The target is a type II toxin-antitoxin system RelE/ParE family toxin from an unclassified Campylobacter.

Target sequence: MRKITYNSRFESEILGIVEFIARRDGFARAEKLYNEIYAKIAKIPYMPFAYRLDPMANDKNTRDLIYKGFVVPFYISSDKIEILGIYKANLWSGGQNYDMP

Starting nanobody, numbered sequentially along the chain: QVQLVESGGRLVQTGGSLRLSCAASGDTFSIKSMGWFRQAPGKEREFVAAIIWSVDFTYYADSVAGRFTISRDNAKNTVALQMNSLKPEDTAIYYCAASKRLLTSSGVDYWGQGTQVTVSS

Here is the predicted structure of the unmutated complex.
């Protein structure tokens, strides 16, 4: 099975999401979400190509894990899955017209 | 490898205050969060407080919120725990902990040796 590696962008972005949720809903809610996201990521290597193509990448190996409105883009190489970042889908500018974050 | 060294544990009276300190050394560049856990006799080790370096955010167990304050010490790679309004149930071994990610009940990468805090009635 491919090994998971985490880009420093993801590591920074997930902590920012934790802070945001913790300030709004308390740390217990943020911790639960944090653990759930990592648990979903841990499942990616079982069927990495079953995830949807990233709509902004011109690359068949860049896919998205989508969970509770968060998007986790990742790249599939021959021996690795690299987690690229995390963002909240509902923060797209313009709805139908979009810049990927 | 990271090493964590706690200090400041001692006997104090109920209602008193105490300040614990923890210094991190070694390969500290990867640490993203630091904090404190405690273990009372016959109980499981429990989360107390933590700080996330990158966003300067602090969080606390409900049992200590409002009484304990975690902060970065002026010393490099050091955190402090200010404990006010101490109660006998705060008696425990206090462990410094650090994580390469979010410090959580199940997410600790490095532990200190512990420092004893005893609160007399």
């Amino acid at each position: 099975m491919r090994k998971i590696t985490y880009n420093s962008r993801f590591e920074s972005e997930i902590l920012g999401i934790v802070e945001f949720i913790a300030r709004r809903d308390g740390f217990a809610r943020a911790e639960k979400l944090y653990n759930e996201i990592y648990a979903k990521i841990a499942k990616i290597p079982y069927m990495p190509f079953a995830y949807r193509l990233d709509p902004m990448a011109n690359d068949k190996n860049t896919r998205d894990l989508i969970y509770k409105g968060f998007v986790v883009p990742f790249y599939i190489s021959s021996d690795k899955i690299e987690i690229l970042g995390i963002y909240k889908a509902n923060l797209w500018s313009g709805g139908q017209n979009y810049d990927m974050p | 490898q990271v090493q964590l060294v706690e200090s400041g544990g001692r006997l104090v009276q109920t209602g008193g205050s105490l300040r614990l300190s923890c210094a991190a050394s070694g390969d500290t560049f990867s640490i993203k969060s630091m904090g404190w856990f405690r273990q009372a006799p016959g109980k499981e080790r429990e989360f107390v407080a933590a700080i996330i370096w990158s966003v300067d955010f602090t969080y606390y167990a409900d049992s200590v919120a409002g009484r304990f304050t975690i902060s970065r010490d002026n010393a490099k790679n050091t955190v402090a725990l200010q404990m006010n309004s101490l109660k006998p149930e705060d008696t425990a071994i206090y462990y410094c902990a650090a994580s390469k990610r979010l410090l959580t009940s199940s997410g600790v990468d490095y532990w200190g040796q512990g420092t004893q805090v005893t609160v007399s009635s």

All structures and effects described here are computed predictions, assessed at the binding interface, rather than measurements.

Round 1 tries L102M in the nanobody's CDR3, and predicted binding is greatly reduced. The original leucine sits against a hydrophobic patch formed by target L15, V18, F27 and Y34, and makes a backbone hydrogen bond to Y34. With methionine, the model cannot place the nanobody reliably. Methionine is also hydrophobic but is longer and more flexible, which suggests that shape matters here.

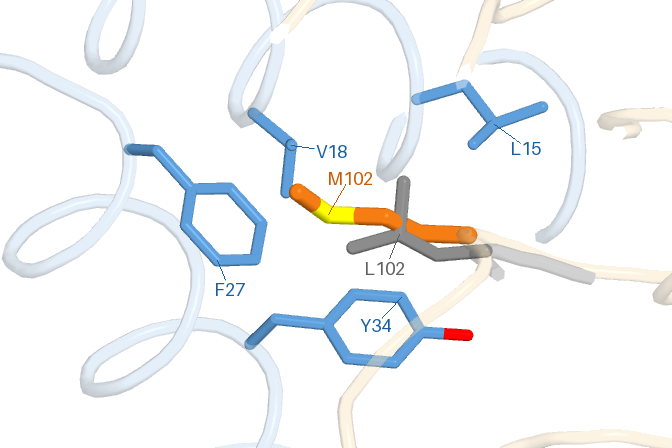
L102M beside target L15, V18, F27 and Y34, with the old side chain in gray, the new one in orange and target residues in blue. In every panel, a dashed line is a polar contact in that particular model; a bond that most other predictions lack is treated as absent in the text.

Round 2 makes R101T, one residue earlier in CDR3, and the variant is predicted to bind more weakly. Arginine lies against target Y6 and Y38 and forms a salt bridge with E11. The much shorter threonine trades these for a hydrogen bond to target Y34, apparently too little to make up the loss.

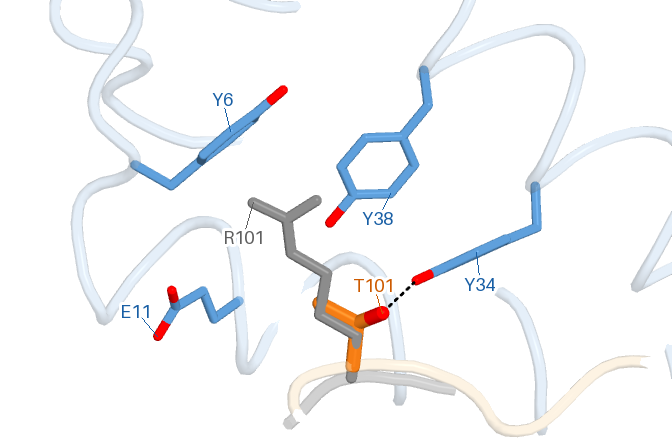
R101T with target Y6, E11, Y34 and Y38.

In round 3, Y59P in CDR2 lowers predicted affinity. The tyrosine rests against target F27, whereas the proline variant has no dependable binding pose. Proline removes the aromatic ring and also constrains the backbone, and either change could be responsible.

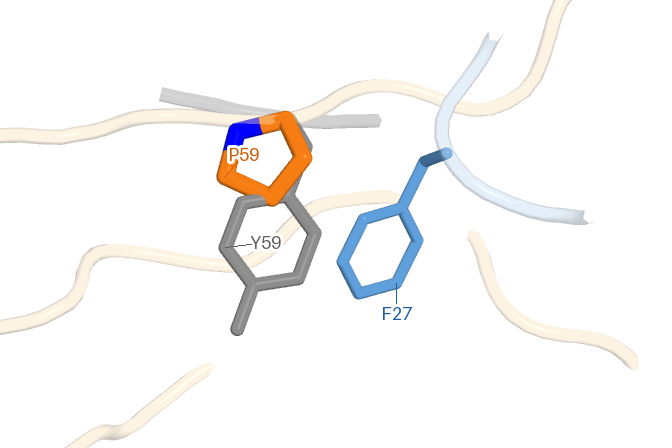
Y59P beside target F27.

Round 4 pairs mutations in CDR2 and CDR3, S54T/T104I, and the model finds the variant much less likely to bind. Binder S54 only grazes target L15, while binder T104 leans on target E31. Both replacements add bulk, and isoleucine removes a hydroxyl near an acidic residue. The new complex is too uncertain for its contacts to be read, and neither mutation can be singled out.

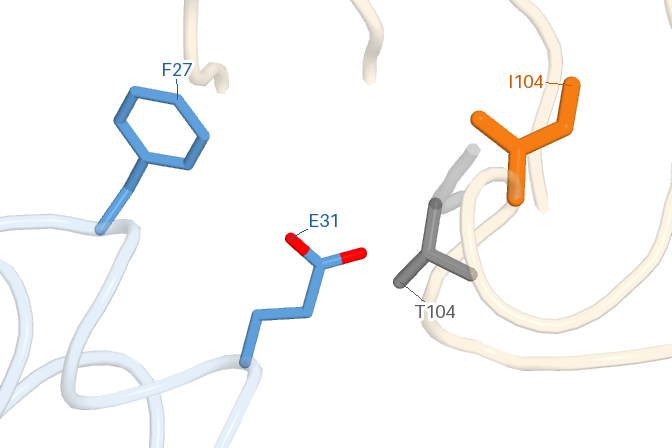
The T104I mutation of the pair, with target F27 and E31.

Round 5 tests Y59F, and predicted binding is reduced. Phenylalanine meets target F27 just as tyrosine does, so the contacts do not explain the drop. The only chemical difference is the tyrosine hydroxyl, which seems to contribute something beyond the ring.

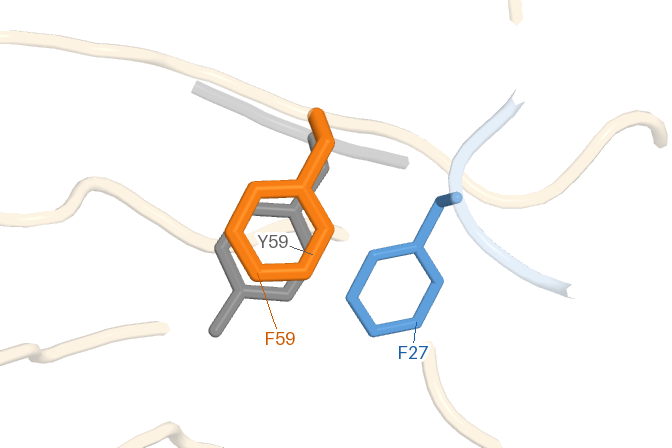
Y59F next to target F27.

In round 6, L102A is predicted to diminish binding sharply. No trustworthy pose emerges to compare with leucine's contacts on target L15, V18, F27 and Y34. Alanine's methyl group would cover little of that patch, so lost hydrophobic contact is a likely cause.

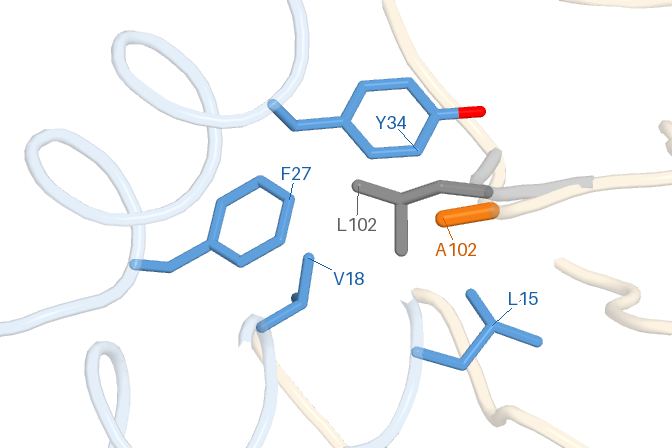
L102A overlaid on the working design's pose, with target L15, V18, F27 and Y34.

Round 7 introduces S33V in CDR1, and predicted binding is essentially unchanged. Serine has no consistent contact with the target. Valine reaches target L15, but binder T104 loses its contact with target E31, and the gain and loss may cancel. The starting sequence remains the working design.

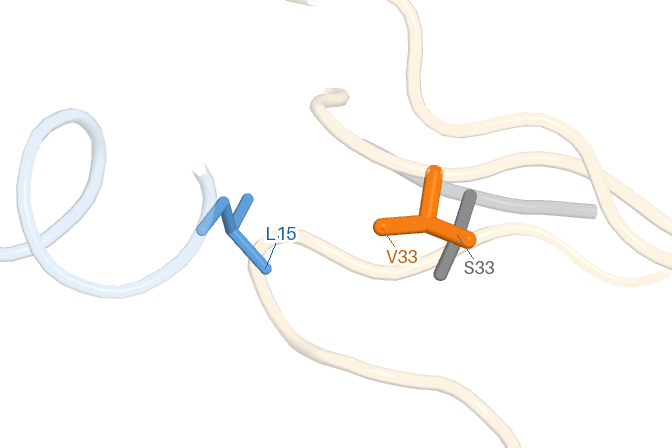
S33V beside target L15.

Round 8 reverses a charge in CDR1 with K32D, and predicted affinity is much lower. Lysine lies along target L15, while the aspartate variant cannot be positioned with confidence. Aspartate lacks lysine's long aliphatic stem, and its negative charge may suit this surface poorly, given the target's nearby E11.

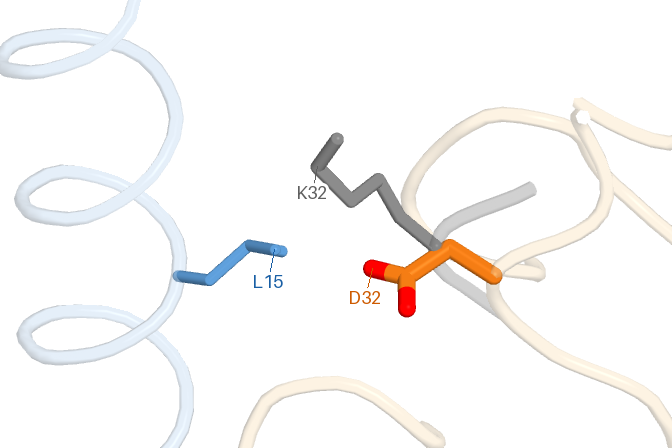
K32D beside target L15.

With L102D in round 9, the nanobody is predicted to bind far more weakly. Leucine's fit against target L15, V18, F27 and Y34 gives way to an unreliable pose. Burying a carboxylate among these side chains would mean stripping away its water with no opposite charge to compensate, a plausible reason for the loss.

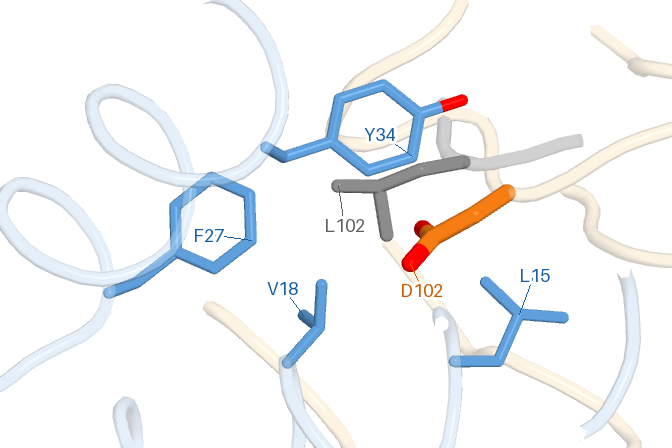
L102D overlaid on the working design's pose, with target L15, V18, F27 and Y34.

Round 10 tries R101L, and predicted binding is improved. Arginine's salt bridge to target E11 and its contact with Y6 disappear. Leucine keeps the contact with target Y38 and also settles against E11, L15 and Y34. Elsewhere, binder K32 picks up a salt bridge to target E11, and binder L102 loses its backbone hydrogen bond to target Y34. Leucine probably extends the hydrophobic contact in a way that the smaller, polar threonine cannot, while K32 takes over the charge pairing. R101L joins the working design.

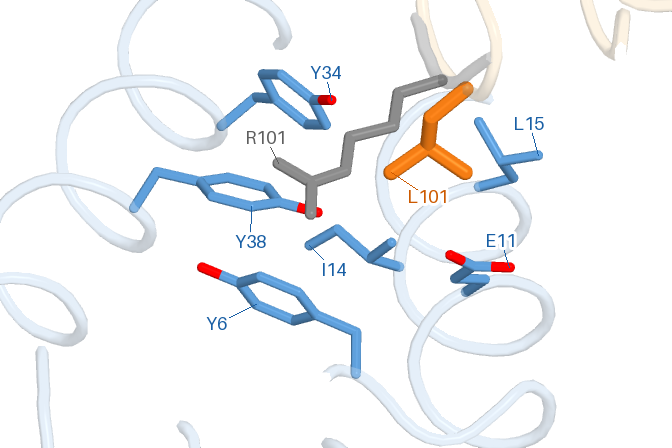
R101L among target Y6, E11, I14, L15, Y34 and Y38.

In round 11, W53F in CDR2 is predicted to boost binding. Neither tryptophan nor phenylalanine touches the target consistently, so direct contacts offer no explanation. The smaller ring might influence how the loop sits. The working design now carries W53F/R101L.

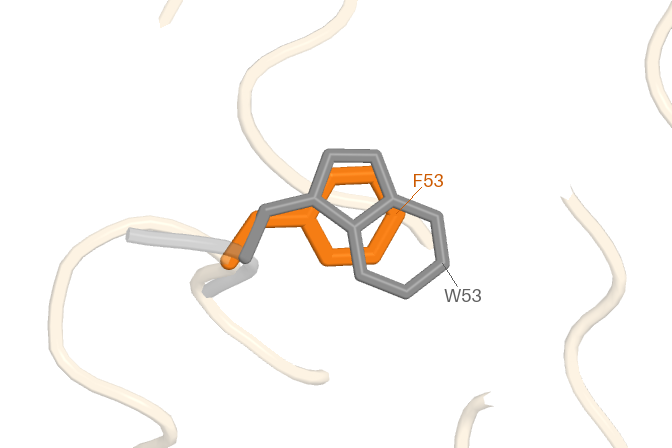
W53F, with no target residue near enough to be drawn.

Round 12 makes K32L, and predicted binding is greatly reduced. In the current working design, lysine only brushes target E11 and L15. Leucine rests against L15 but cannot pair with E11 as lysine does in round 10. Together with K32D, this suggests that a positive charge is worth more here than hydrophobic contact.

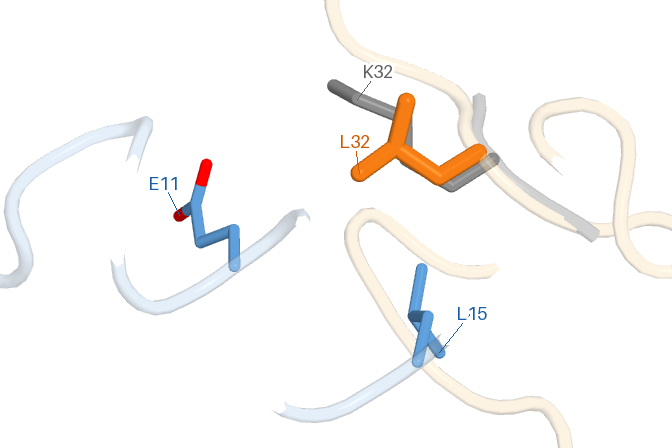
K32L with target E11 and L15.

Round 13 tests L102V, and predicted affinity is far lower. Valine retains target V18, F27 and Y34 but no longer reaches L15. The backbone hydrogen bond to Y34 returns, and binder S105 gains a hydrogen bond to target E31, yet these do not offset the change. With methionine, alanine and aspartate also disfavored, the site appears to need leucine's particular combination of reach, branching and hydrophobicity.

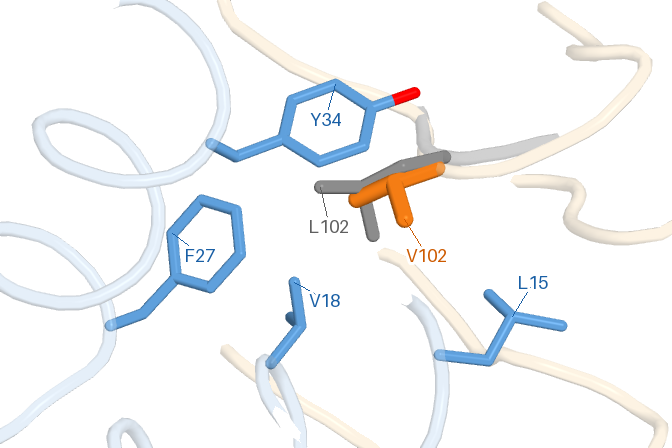
L102V against target L15, V18, F27 and Y34.

In round 14, L101F leaves the nanobody much less likely to bind, by the model. Leucine touches target E11, L15, Y34 and Y38, and phenylalanine keeps only E11, although binder L102 regains its backbone hydrogen bond to target Y34. The rigid ring probably cannot fit where leucine does, so a larger hydrophobic side chain ends up making less contact.

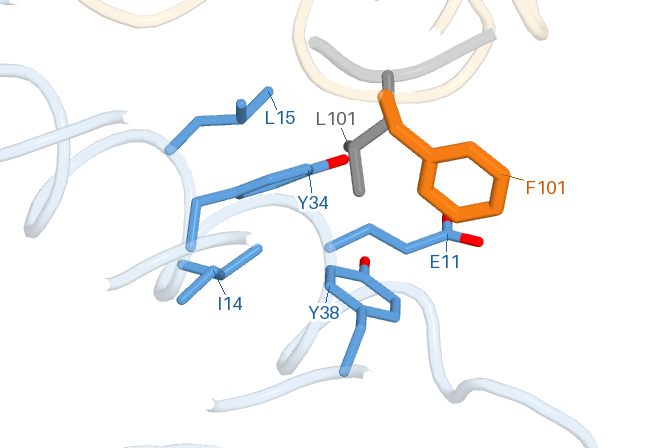
L101F among target E11, I14, L15, Y34 and Y38.

Round 15 combines V55R/S106T, and the variant is predicted to bind more tightly. In CDR2, valine contacts only target E19, whereas arginine stretches along L15, G16 and E19 and forms a salt bridge with E19. In CDR3, S106 has no stable contact and its threonine replacement just skims target E31, while the neighboring binder S105 gains a hydrogen bond to that glutamate. Both changes could help engage the target's acidic residues, and their contributions cannot be separated. The working design takes on both.

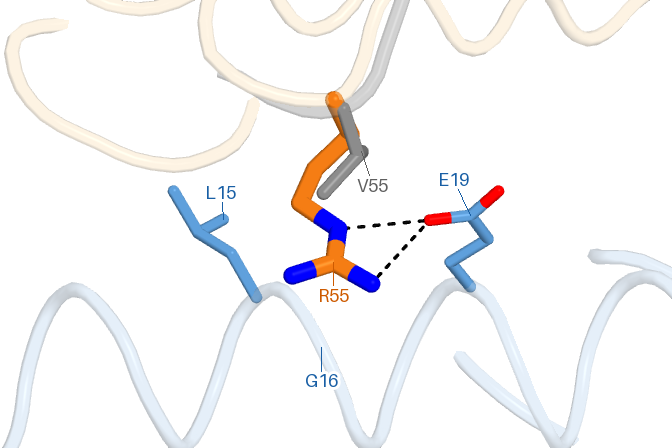
The V55R mutation of the pair, with target L15, G16 and E19.

Round 16 puts I52Q into CDR2, and predicted binding is reduced. Glutamine still touches target L15, as isoleucine does, but other contacts slip. Binder K32 loses its salt bridge to target E11, binder F57 loses target R23, and binder L101 loses target Y34. Replacing a branched hydrophobic residue with a flexible polar one may shift how the nanobody is seated.

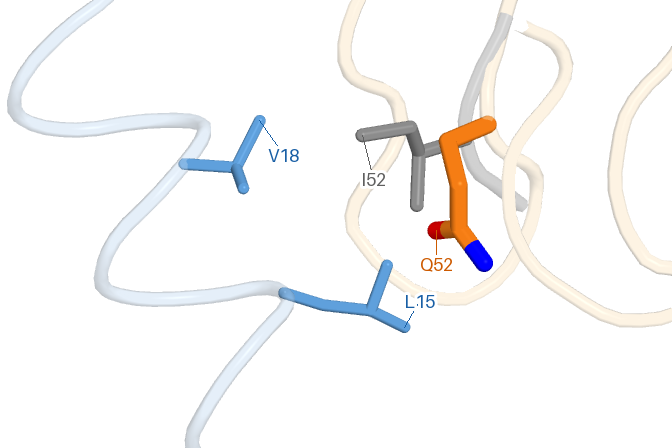
I52Q with target L15 and V18.

In round 17, K32Y/S105G is predicted to diminish binding severely. In the working design, K32 forms a salt bridge with target E11, and S105 hydrogen bonds to target E31 through both backbone and side chain. The variant yields no credible pose. Tyrosine removes the charge, while glycine removes the hydroxyl and may loosen CDR3. The result fits the other substitutions at binder position 32, but either mutation could contribute.

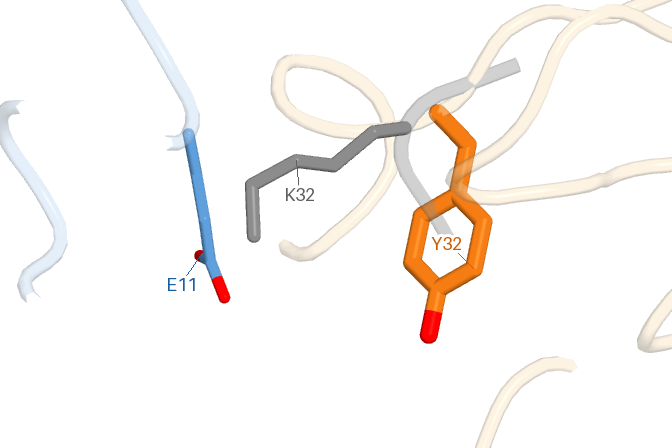
The K32Y mutation of the pair, beside target E11.

Round 18 tries Y59H, and the variant is predicted to bind more weakly. Histidine preserves tyrosine's contact with target F27, so the contacts leave the difference unexplained. As with phenylalanine, simply having a ring against F27 seems insufficient to match tyrosine.

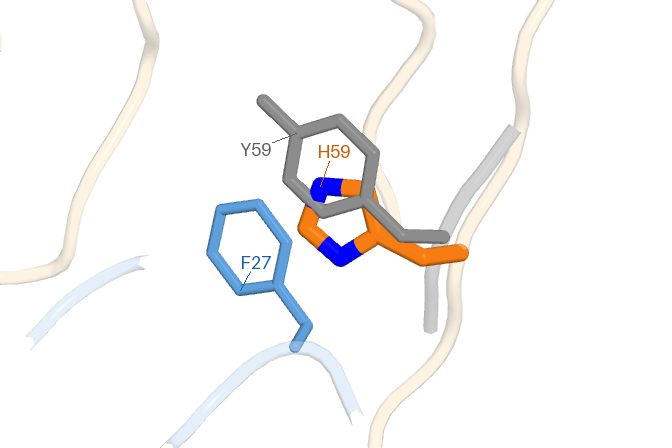
Y59H next to target F27.

The best design overall is the working design from round 15, W53F/V55R/R101L/S106T. Its predicted affinity is much higher than that of the starting nanobody, and its interface is modelled with confidence.

Final sequence: QVQLVESGGRLVQTGGSLRLSCAASGDTFSIKSMGWFRQAPGKEREFVAAIIFSRDFTYYADSVAGRFTISRDNAKNTVALQMNSLKPEDTAIYYCAASKLLLTSTGVDYWGQGTQVTVSS

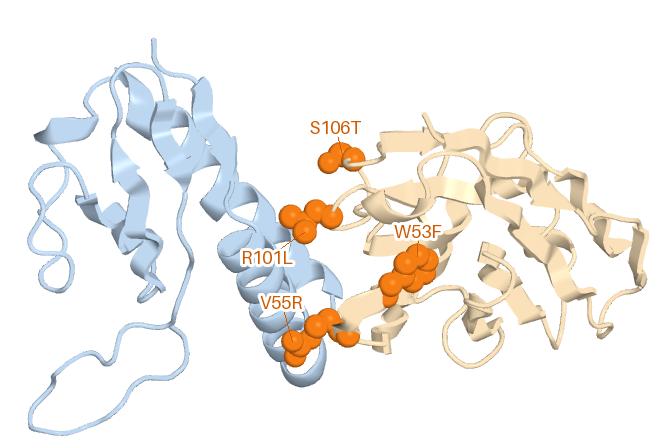
The whole final complex, with the target in pale blue, the nanobody in pale orange and the side chains that differ from the start as orange spheres.

For this target, the predictions favor a binder that covers the hydrophobic helical surface around L15, V18, F27 and Y34 and offers partners to the neighboring glutamates. Binder positions 101 and 102 carry the hydrophobic center, and leucine is the preferred residue among those tried at each. At 102, even the conservative changes to methionine and valine cost a great deal of predicted binding. At 101, leucine outperforms arginine, while threonine appears too small or polar and phenylalanine too bulky. CDR2 extends the contact, with I52 on target L15, Y59 on target F27, and F57, which is never varied, along target E19, A22 and R23. The model prefers isoleucine to glutamine at 52, and tyrosine to phenylalanine, histidine or proline at 59.

Around that center, the favored design places positive or hydrogen-bonding side chains opposite the target's acids: binder K32 with E11, binder R55 with E19, and binder S105 with E31, alongside binder T104 against E31 and Y34. Support for R55 comes only in combination with T106, and F53 is favored without any consistent contact. The predictions argue against removing or reversing the charge at binder position 32, putting a charge into the hydrophobic patch, and giving up a well-fitted leucine, even when new hydrogen bonds appear in return.